# Shaping a nanobody against a Parvularculaceae transcriptional repressor

A phenylalanine sat in a loop of the target, offering a broad aromatic face beside a helical patch of small valine and alanine side chains. That target was a transcriptional repressor from a Parvularculaceae bacterium, possibly just one domain of it, and the binder was a nanobody. Every structure and outcome here came from computer models of the complex and an assessment of their interfaces, with nothing measured at the bench.

Target sequence: MSSESKRVLEAAGVQPTRIRLALAEYLFDGVNKHVTVQQAFDILRGKRLQPSLASLYNTLNEFCRAGLIRKVSLDGGAAWFDTNMAPHYHLYHEDEGRLEDIDTDALKITGRPQLPKGATVRTIDVIIRVASR

Starting nanobody: QVQLVESGGGLVQPGGSLRLSCAASGFTINDFVNYWVRQAPGKGPEWLSHMLPGTDDTKYTDSVKGRFTISRDNAKNTLYLQMNSLKPDDTAVYYCVALRLNPPLLLYWGQGTQVTVSS

The predicted pose of the binder on its target:
């Protein structure tokens, strides 16, 4: 448990409860990762903490609202949470059920869709789905 | 050398406006989540707003929504807070914060700029 996790949560406006500190220590350990609610639950259980899945999902959503993680939406699967806040895209390995970060410069997107009047592009999200042959 | 330097604070009457600047050096501000945080006398830090790296995604705490606007000029490596309709309750030291979580975890705070709202 480090004071750095407490300082991060406080700077982001998140009250540093015991569960939130434990989750922050795991998520922000210097390695970018993608997690589901179940994986986060299993990590906390290994630390002798057992919040309900609903409570944990709410905590992860609070971290999203605070700019600490972001949600990655995939069809037909569990919600993923991503600690890499820099612009990037994903490979989804369907056979493994695994997300992998790819740099935006690994893929050139050309063309410009016609936007509604006054609209601006906030994000472009790309997920490339791959399967082994 | 890494540095965040806030400026633009001062004394202003209720209803007035101020624009705070936060000049970053030694790192690229657009690679970080950028926050504005304030601390009134005798109180803990209060998160006000953030802007995500690489995008124009912003969020605000309810007490400043509609009055304050966070923005970023990447060419000047500078974060801004436009503060309108200021109230005495907005009196505080205002801090610019830059956070990059992975890898490596980097958390930088500015020295703060005083904003005083009184008649």
């Amino acid at each position: 448990m480090s004071s750095e996790s407490k300082r991060v949560l406080e700077a982001a406006g998140v009250q540093p409860t015991r569960i939130r500190l434990a989750l922050a220590e795991y998520l922000f350990d210097g390695v970018n990762k993608h997690v589901t609610v179940q994986q986060a639950f299993d990590i906390l259980r290994g630390k002798r903490l057992q919040p309900s899945l609903a409570s944990l999902y709410n905590t992860l959503n609070e971290f999203c609202r605070a700019g600490l993680i972001r949600k990655v939406s995939l069809d037909g699967g569990a919600a993923w949470f991503d600690t890499n806040m820099a612009p990037h895209y994903h490979l989804y390995h369907e056979d493994e059920g695994r997300l992998e970060d790819i740099d935006t410069d690994a893929l050139k997107i050309t063309g410009r869709p016609q936007l509604p009047k006054g609209a601006t592009v906030r994000t472009i999200d790309v997920i490339i789905r791959v399967a082994s042959r | 050398q890494v540095q965040l330097v806030e400026s633009g604070g001062g004394l202003v009457q209720p209803g007035g406006s101020l624009r705070l600047s936060c000049a970053a050096s030694g790192f690229t501000i657009n690679d970080f989540v950028n926050y504005w945080v304030r601390q009134a006398p005798g109180k803990g830090p209060e998160w006000l707003s953030h802007m995500l790296p690489g995008t124009d995604d912003t969020k605000y705490t309810d007490s400043v929504k509609g009055r304050f606007t966070i923005s970023r000029d990447n060419a000047k490596n500078t974060l801004y807070l436009q503060m309108n309709s200021l109230k005495p309750d907005d009196t505080a030291v205002y801090y610019c914060v830059a956070l990059r979580l992975n890898p490596p975890l980097l958390l930088y705070w500015g020295q703060g700029t005083q904003v005083t709202v009184s008649s």

Numbering runs sequentially along each chain, without an antibody scheme. Each design was built from, and compared with, the current lead, meaning the best design up to that point.

In the starting model, the nanobody used all three of its binding loops, or CDRs. Its Tyr35 in CDR1 and Trp47 in the framework met target Ala12, CDR2 reached target Met85 and Arg122, and the leucines of CDR3 spread over target Val8, Ala11 and the loop phenylalanine, Phe28.

## 1. p.Asn102Ile

With p.Asn102Ile in CDR3, the design ranked lower than the starting nanobody. The asparagine had only grazed target Asn32 and Thr83, and isoleucine kept just the faint touch on Asn32. A hydrocarbon side chain cannot hydrogen-bond, so it was probably a poor match for these polar neighbours.

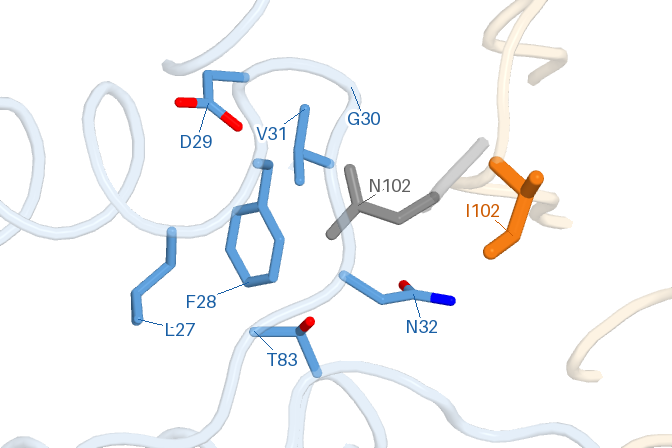
The p.Asn102Ile replacement, with the old side chain in gray, the new one in orange, and target residues including Asn32 and Thr83 in blue. In every panel, a dashed line is a polar contact in that particular model; the text follows the consensus of the predictions, so the two can differ.

## 2. p.Leu99Glu

The CDR3 replacement p.Leu99Glu sharply reduced predicted binding. Leucine had rested against target Val8, but the variant could not be placed reliably on the target, leaving its contacts unknown. One likely problem was the cost of drawing a charged group out of water and setting it against a nonpolar surface.

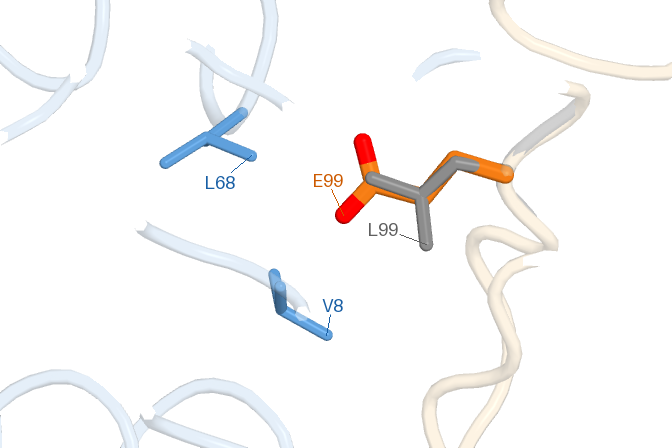
The p.Leu99Glu variant laid onto the earlier design's pose, with target Val8 and Leu68.

## 3. p.Asp57Leu and p.Leu105His

Combining p.Asp57Leu in CDR2 with p.Leu105His in CDR3 weakened the modelled interaction. Binder Asp57 had formed a salt bridge, a pairing of opposite charges, with target Arg122, whereas leucine merely lay against it. At position 105, histidine gave up leucine's contacts with target Glu4 and Val8, settling against Phe28 and Gly30 and hydrogen-bonding to the Phe28 backbone. Either loss could have outweighed the new bond.

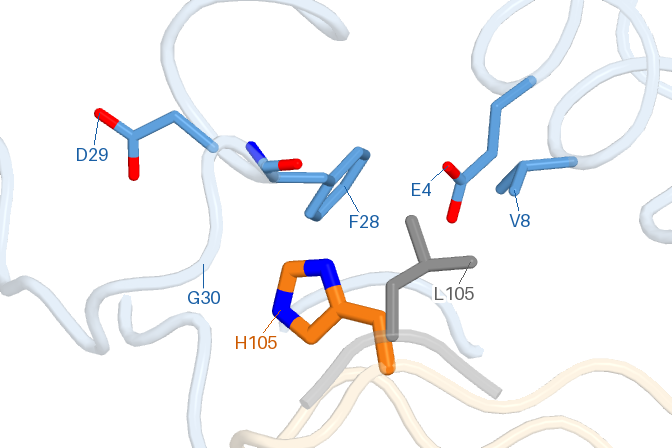
The p.Leu105His replacement among target Glu4, Val8, Phe28 and Gly30.

## 4. p.Leu101Phe

The design carrying p.Leu101Phe in CDR3 was expected to be a weaker binder. Leucine had touched a hydrophobic cluster of target Val8, Phe28 and Leu68. Phenylalanine kept these partners and added Met85, so the contacts alone did not explain the drop. The larger, rigid ring may have been awkward to accommodate.

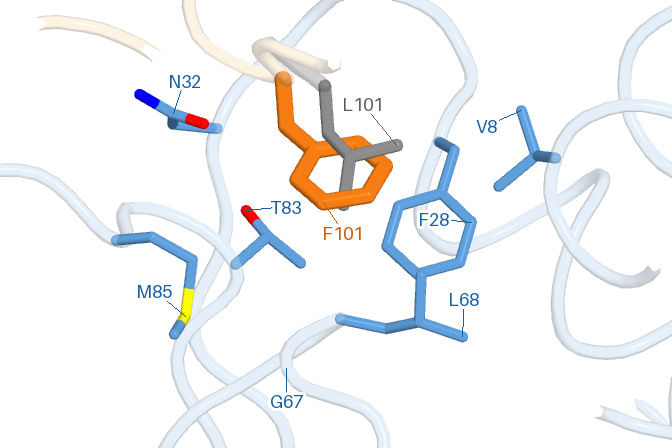
The p.Leu101Phe replacement beside target Val8, Phe28, Leu68 and Met85.

## 5. p.Gly54Ile

Predicted binding fell with p.Gly54Ile in CDR2. Glycine had scarcely reached target Pro87, and isoleucine made proper contact with it, but neighbouring binder Pro53 lost its hold on target Met85. Glycine permits backbone shapes that other residues resist, so replacing it may have disturbed the loop.

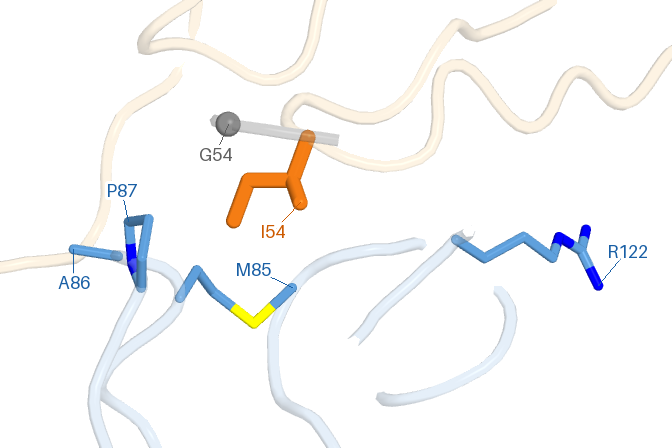
The p.Gly54Ile replacement near target Met85, Pro87 and Arg122.

## 6. p.Leu101Pro

After p.Leu101Pro in CDR3, predicted binding was essentially unchanged, and the starting nanobody remained the current lead. Proline stayed against target Phe28 while giving up leucine's contacts with Val8 and Leu68. Those contacts may have been dispensable, or a stiffer loop may have made up for them.

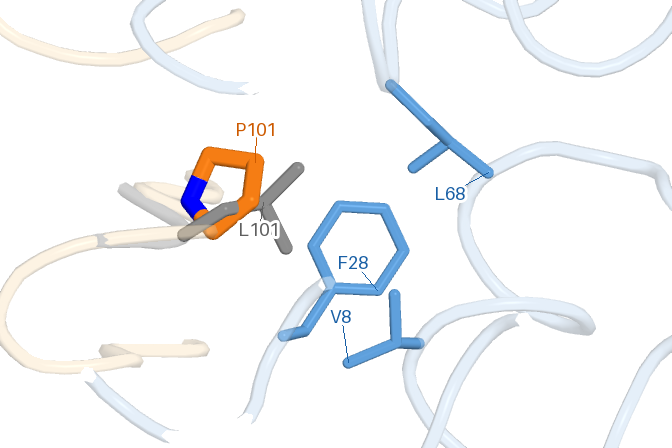
The p.Leu101Pro replacement with target Val8, Phe28 and Leu68.

## 7. p.Tyr35Val and p.Asp57Asn

The pair p.Tyr35Val in CDR1 and p.Asp57Asn in CDR2 ranked far lower. Binder Tyr35 had covered target Ala12 and hydrogen-bonded to the backbone of Ala66, while binder Asp57 had paired with target Arg122. The variant gave no trustworthy arrangement of the complex. Valine lacks tyrosine's reach and hydroxyl, and asparagine lacks aspartate's charge, but this design could not separate their effects.

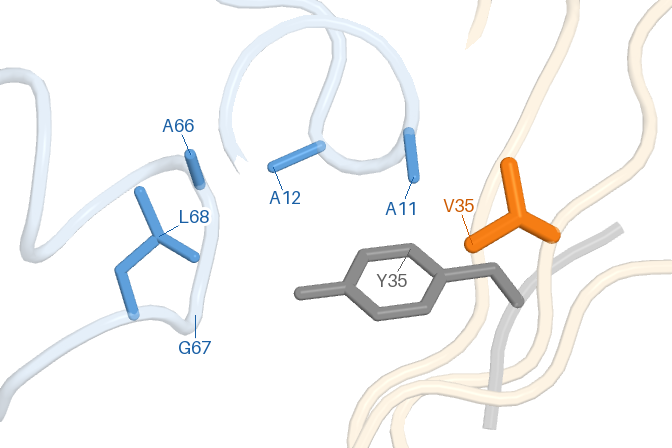
The p.Tyr35Val replacement with target Ala11, Ala12 and Ala66.

## 8. p.Leu105Ile

The modelled interaction grew stronger with p.Leu105Ile in CDR3, and this design became the current lead. Leucine had lain against target Glu4 and Val8, whereas isoleucine met Glu4 and Phe28. The two side chains share a size and a nonpolar character but branch at different points, suggesting that the gain came from shape.

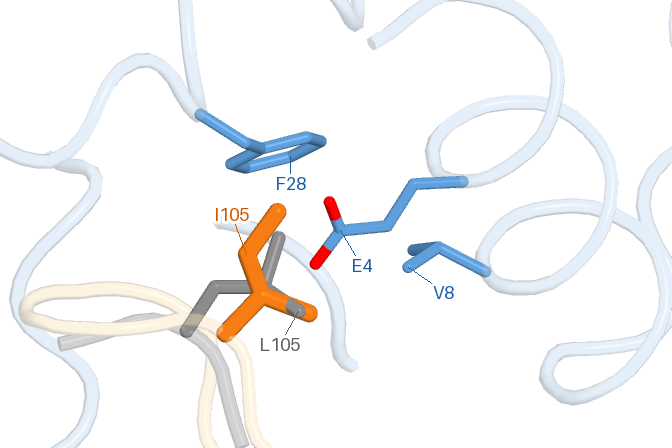
The p.Leu105Ile replacement beside target Glu4, Val8 and Phe28.

## 9. p.Leu107Ile

Adding p.Leu107Ile in CDR3 improved predicted binding, so the current lead now carried both isoleucines. The new side chain retained leucine's contacts with target Arg7 and Ala11 and also reached Val8. Binder Trp47 gained contact with target Ala11 and a hydrogen bond to its backbone.

In exchange, binder Leu99 left target Val8, and binder Asn102 lost a hydrogen bond it had made to target Asn32 in the preceding lead. The nanobody seemed to have settled more favourably against the helix overall.

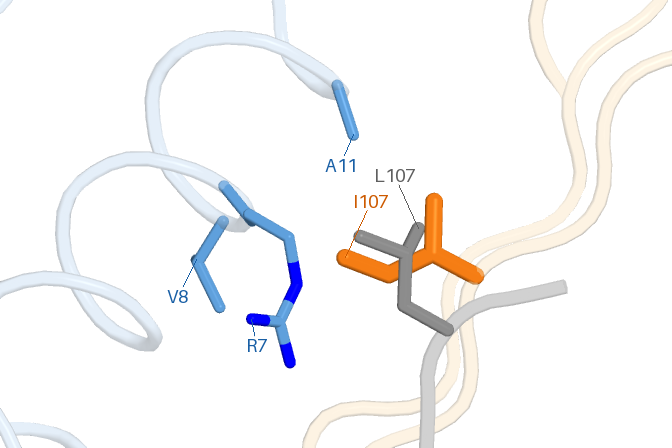
The p.Leu107Ile replacement beside target Arg7, Val8 and Ala11.

## 10. p.Phe32Tyr and p.Gly54Ser

Together, p.Phe32Tyr in CDR1 and p.Gly54Ser in CDR2 ranked below the current lead. Neither aromatic residue at binder position 32 made lasting contact with the target. Serine, like isoleucine earlier, pressed on target Pro87 where glycine had only brushed it. That fitted a preference for glycine at position 54, although an indirect effect of the tyrosine remained possible.

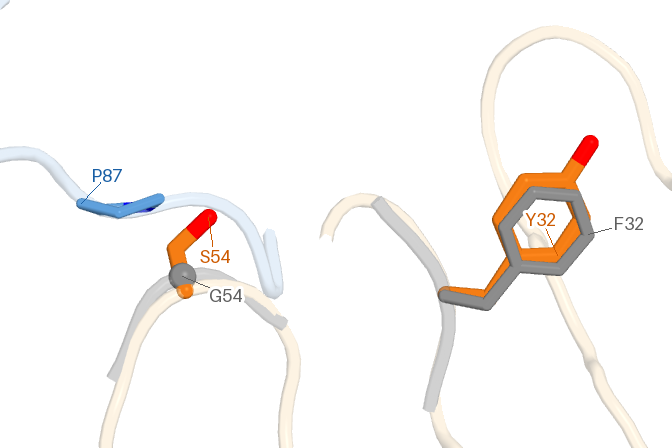
The p.Gly54Ser and p.Phe32Tyr replacements, with target Pro87.

## 11. p.Ile105Arg

With p.Ile105Arg in CDR3, the nanobody was expected to be a much weaker binder. In the current lead, the isoleucine sat against target Glu4 and Val8. Arginine looked attractive locally, forming a salt bridge with Glu4, touching Val8 and Phe28, and hydrogen-bonding to the Phe28 backbone.

Elsewhere, binder Trp47 lost its hydrogen bond to target Ala11, though a potentially repulsive approach between binder Lys59 and target Arg122 also disappeared. These contacts did not readily account for so large a fall. Partly burying a long, charged side chain may have cost more than its bonds repaid.

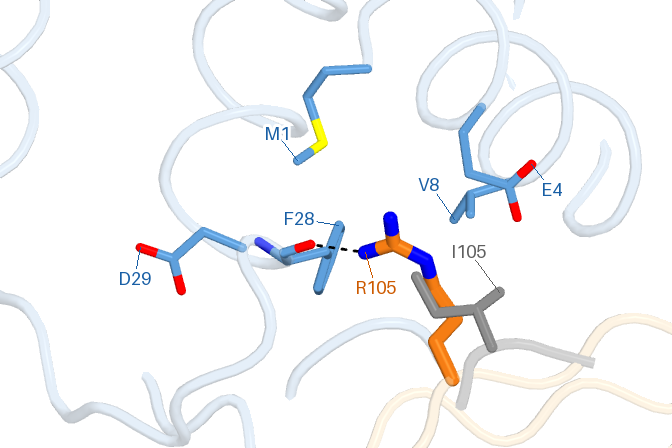
The p.Ile105Arg replacement among target Glu4, Val8, Phe28 and Asp29.

## 12. p.Leu101Ala and p.Asn102Gln

The adjacent CDR3 replacements p.Leu101Ala and p.Asn102Gln ranked higher, and both joined the current lead. Alanine kept only target Phe28 from leucine's hydrophobic cluster. Asparagine had been skimming target Asn32, Asn84 and Ala86, but glutamine hydrogen-bonded to Asn32, Thr83 and the backbones of Leu27 and Gly30, while resting on Phe28 and Gly30.

Binder Pro103 also gained contact with target Phe28 and Asp29, and binder Asp56 formed a backbone hydrogen bond with target Arg122. Binder Lys59 no longer lay near that like-charged arginine, while binder Ile107 lost target Val8. Glutamine's extra carbon plausibly brought its amide within reach of the loop, with alanine making room, but neither replacement was tested alone.

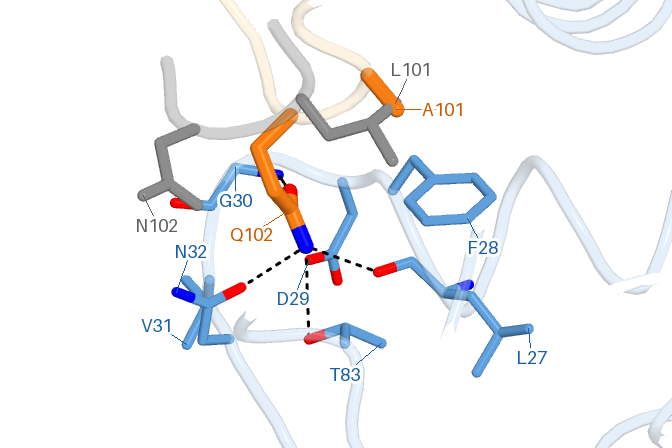
The p.Asn102Gln and p.Leu101Ala replacements with target Leu27, Phe28, Gly30, Asn32 and Thr83.

## 13. p.Asp57Ala

The CDR2 replacement p.Asp57Ala left predicted binding about the same and was not kept. By this stage the aspartate made only glancing contact with target Arg122, as did alanine. With the original salt bridge already absent, there was apparently little to lose.

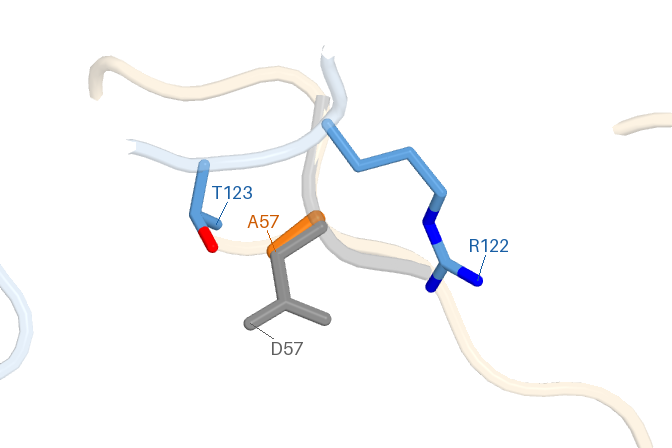
The p.Asp57Ala replacement near target Arg122 and Thr123.

## 14. p.Pro103Asp

Introducing p.Pro103Asp in CDR3 made the modelled interaction weaker. Proline had nestled against target Phe28, Asp29 and Gly30, while aspartate hardly reached Gly30. The backbone hydrogen bond between binder Asp56 and target Arg122 also vanished. Losing the ring probably removed both a packing surface and some rigidity, and a negative charge may have been unwelcome near target Asp29.

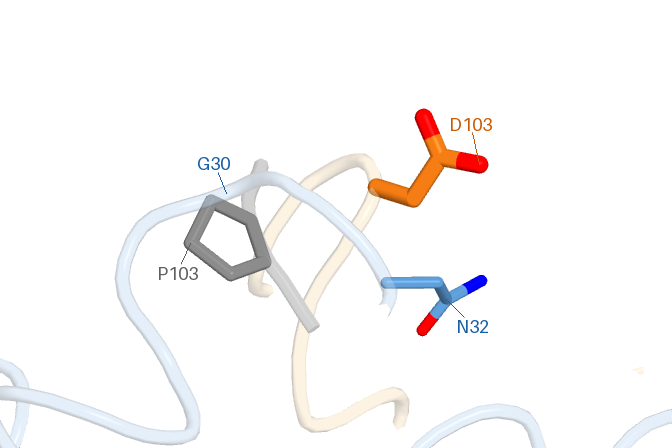
The p.Pro103Asp replacement with target Gly30 and Asn32, showing the old binder laid onto the new pose.

## 15. p.Ala101Phe and p.Pro103Leu

Predicted binding was reduced by p.Ala101Phe with p.Pro103Leu, both in CDR3. Phenylalanine extended beyond target Phe28 to Val8, Leu68 and Met85, while leucine kept proline's contacts with Asp29 and Gly30 but not Phe28. Binder Gln102 lost its contact with target Phe28 and its hydrogen bonds to Thr83 and the Leu27 backbone. Extra bulk on either side may have dislodged the glutamine.

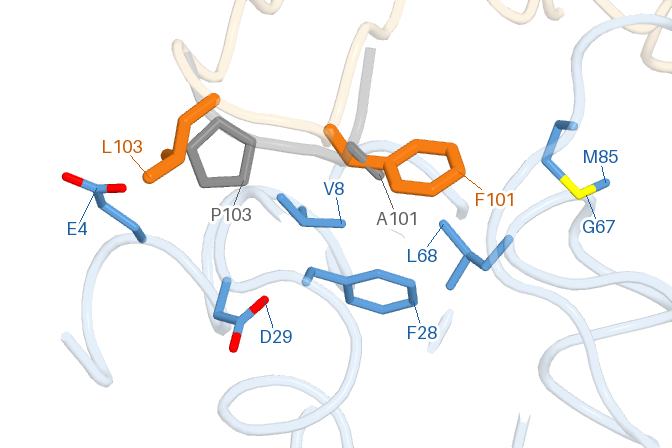
The p.Ala101Phe and p.Pro103Leu replacements with target Val8, Phe28, Asp29, Leu68 and Met85.

## 16. p.Tyr35Gly

The design with p.Tyr35Gly in CDR1 ranked far below the current lead. Glycine offered no stable contact in place of tyrosine's packing on target Ala12 and hydrogen bond to the Ala66 backbone, and the nanobody shifted. Binder Trp47 came away from target Ala11 and Ala12, losing its hydrogen bond.

In the new position, binder Val33 met target Gly67 and binder His50 hydrogen-bonded to the backbone of target Arg65, but binder Lys59 approached that arginine's positive charge. Tyrosine therefore appeared to help seat the wider interface.

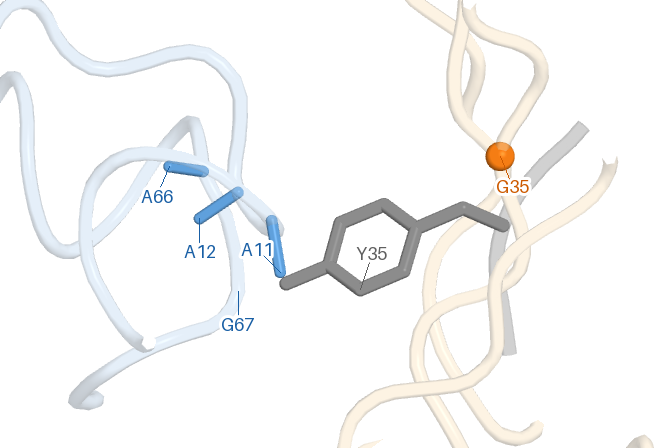
The p.Tyr35Gly replacement with target Ala11, Ala12, Ala66 and Gly67.

## What this target wants from a binder

The best overall was design 12, which carried p.Leu101Ala, p.Asn102Gln, p.Leu105Ile and p.Leu107Ile. It ranked far higher than the starting nanobody, and its interface was predicted with confidence.

Final nanobody: QVQLVESGGGLVQPGGSLRLSCAASGFTINDFVNYWVRQAPGKGPEWLSHMLPGTDDTKYTDSVKGRFTISRDNAKNTLYLQMNSLKPDDTAVYYCVALRAQPPILIYWGQGTQVTVSS

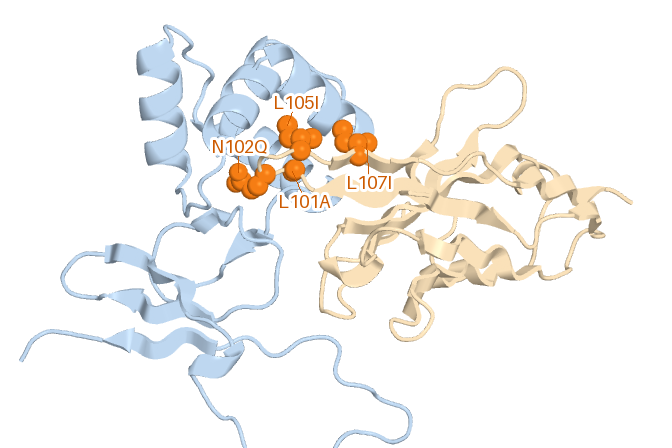
The whole final complex, with the target in pale blue, the binder in pale orange, and side chains that differ from the start as orange spheres.

The predictions favoured aromatic anchors that could also hydrogen-bond: binder Tyr35 and Trp47 covered target Ala12 and bonded to nearby backbone. Along the target helix from Glu4 to Ala11, they favoured medium-sized nonpolar side chains, with leucine at binder position 99 and isoleucine at 105 and 107. At the target's Phe28 loop, the preferred arrangement was a hydrogen-bonding glutamine at binder position 102, flanked by compact Ala101 and Pro103. In CDR2, glycine fared best at 54, while the charge at 57 looked dispensable in the final setting.

The models argued against shrinking binder Tyr35, placing phenylalanine at 101, or introducing the charges tried at 99, 103 and 105. Extra contacts at a replaced residue were an unreliable guide to predicted binding, especially when established contacts elsewhere were lost in return.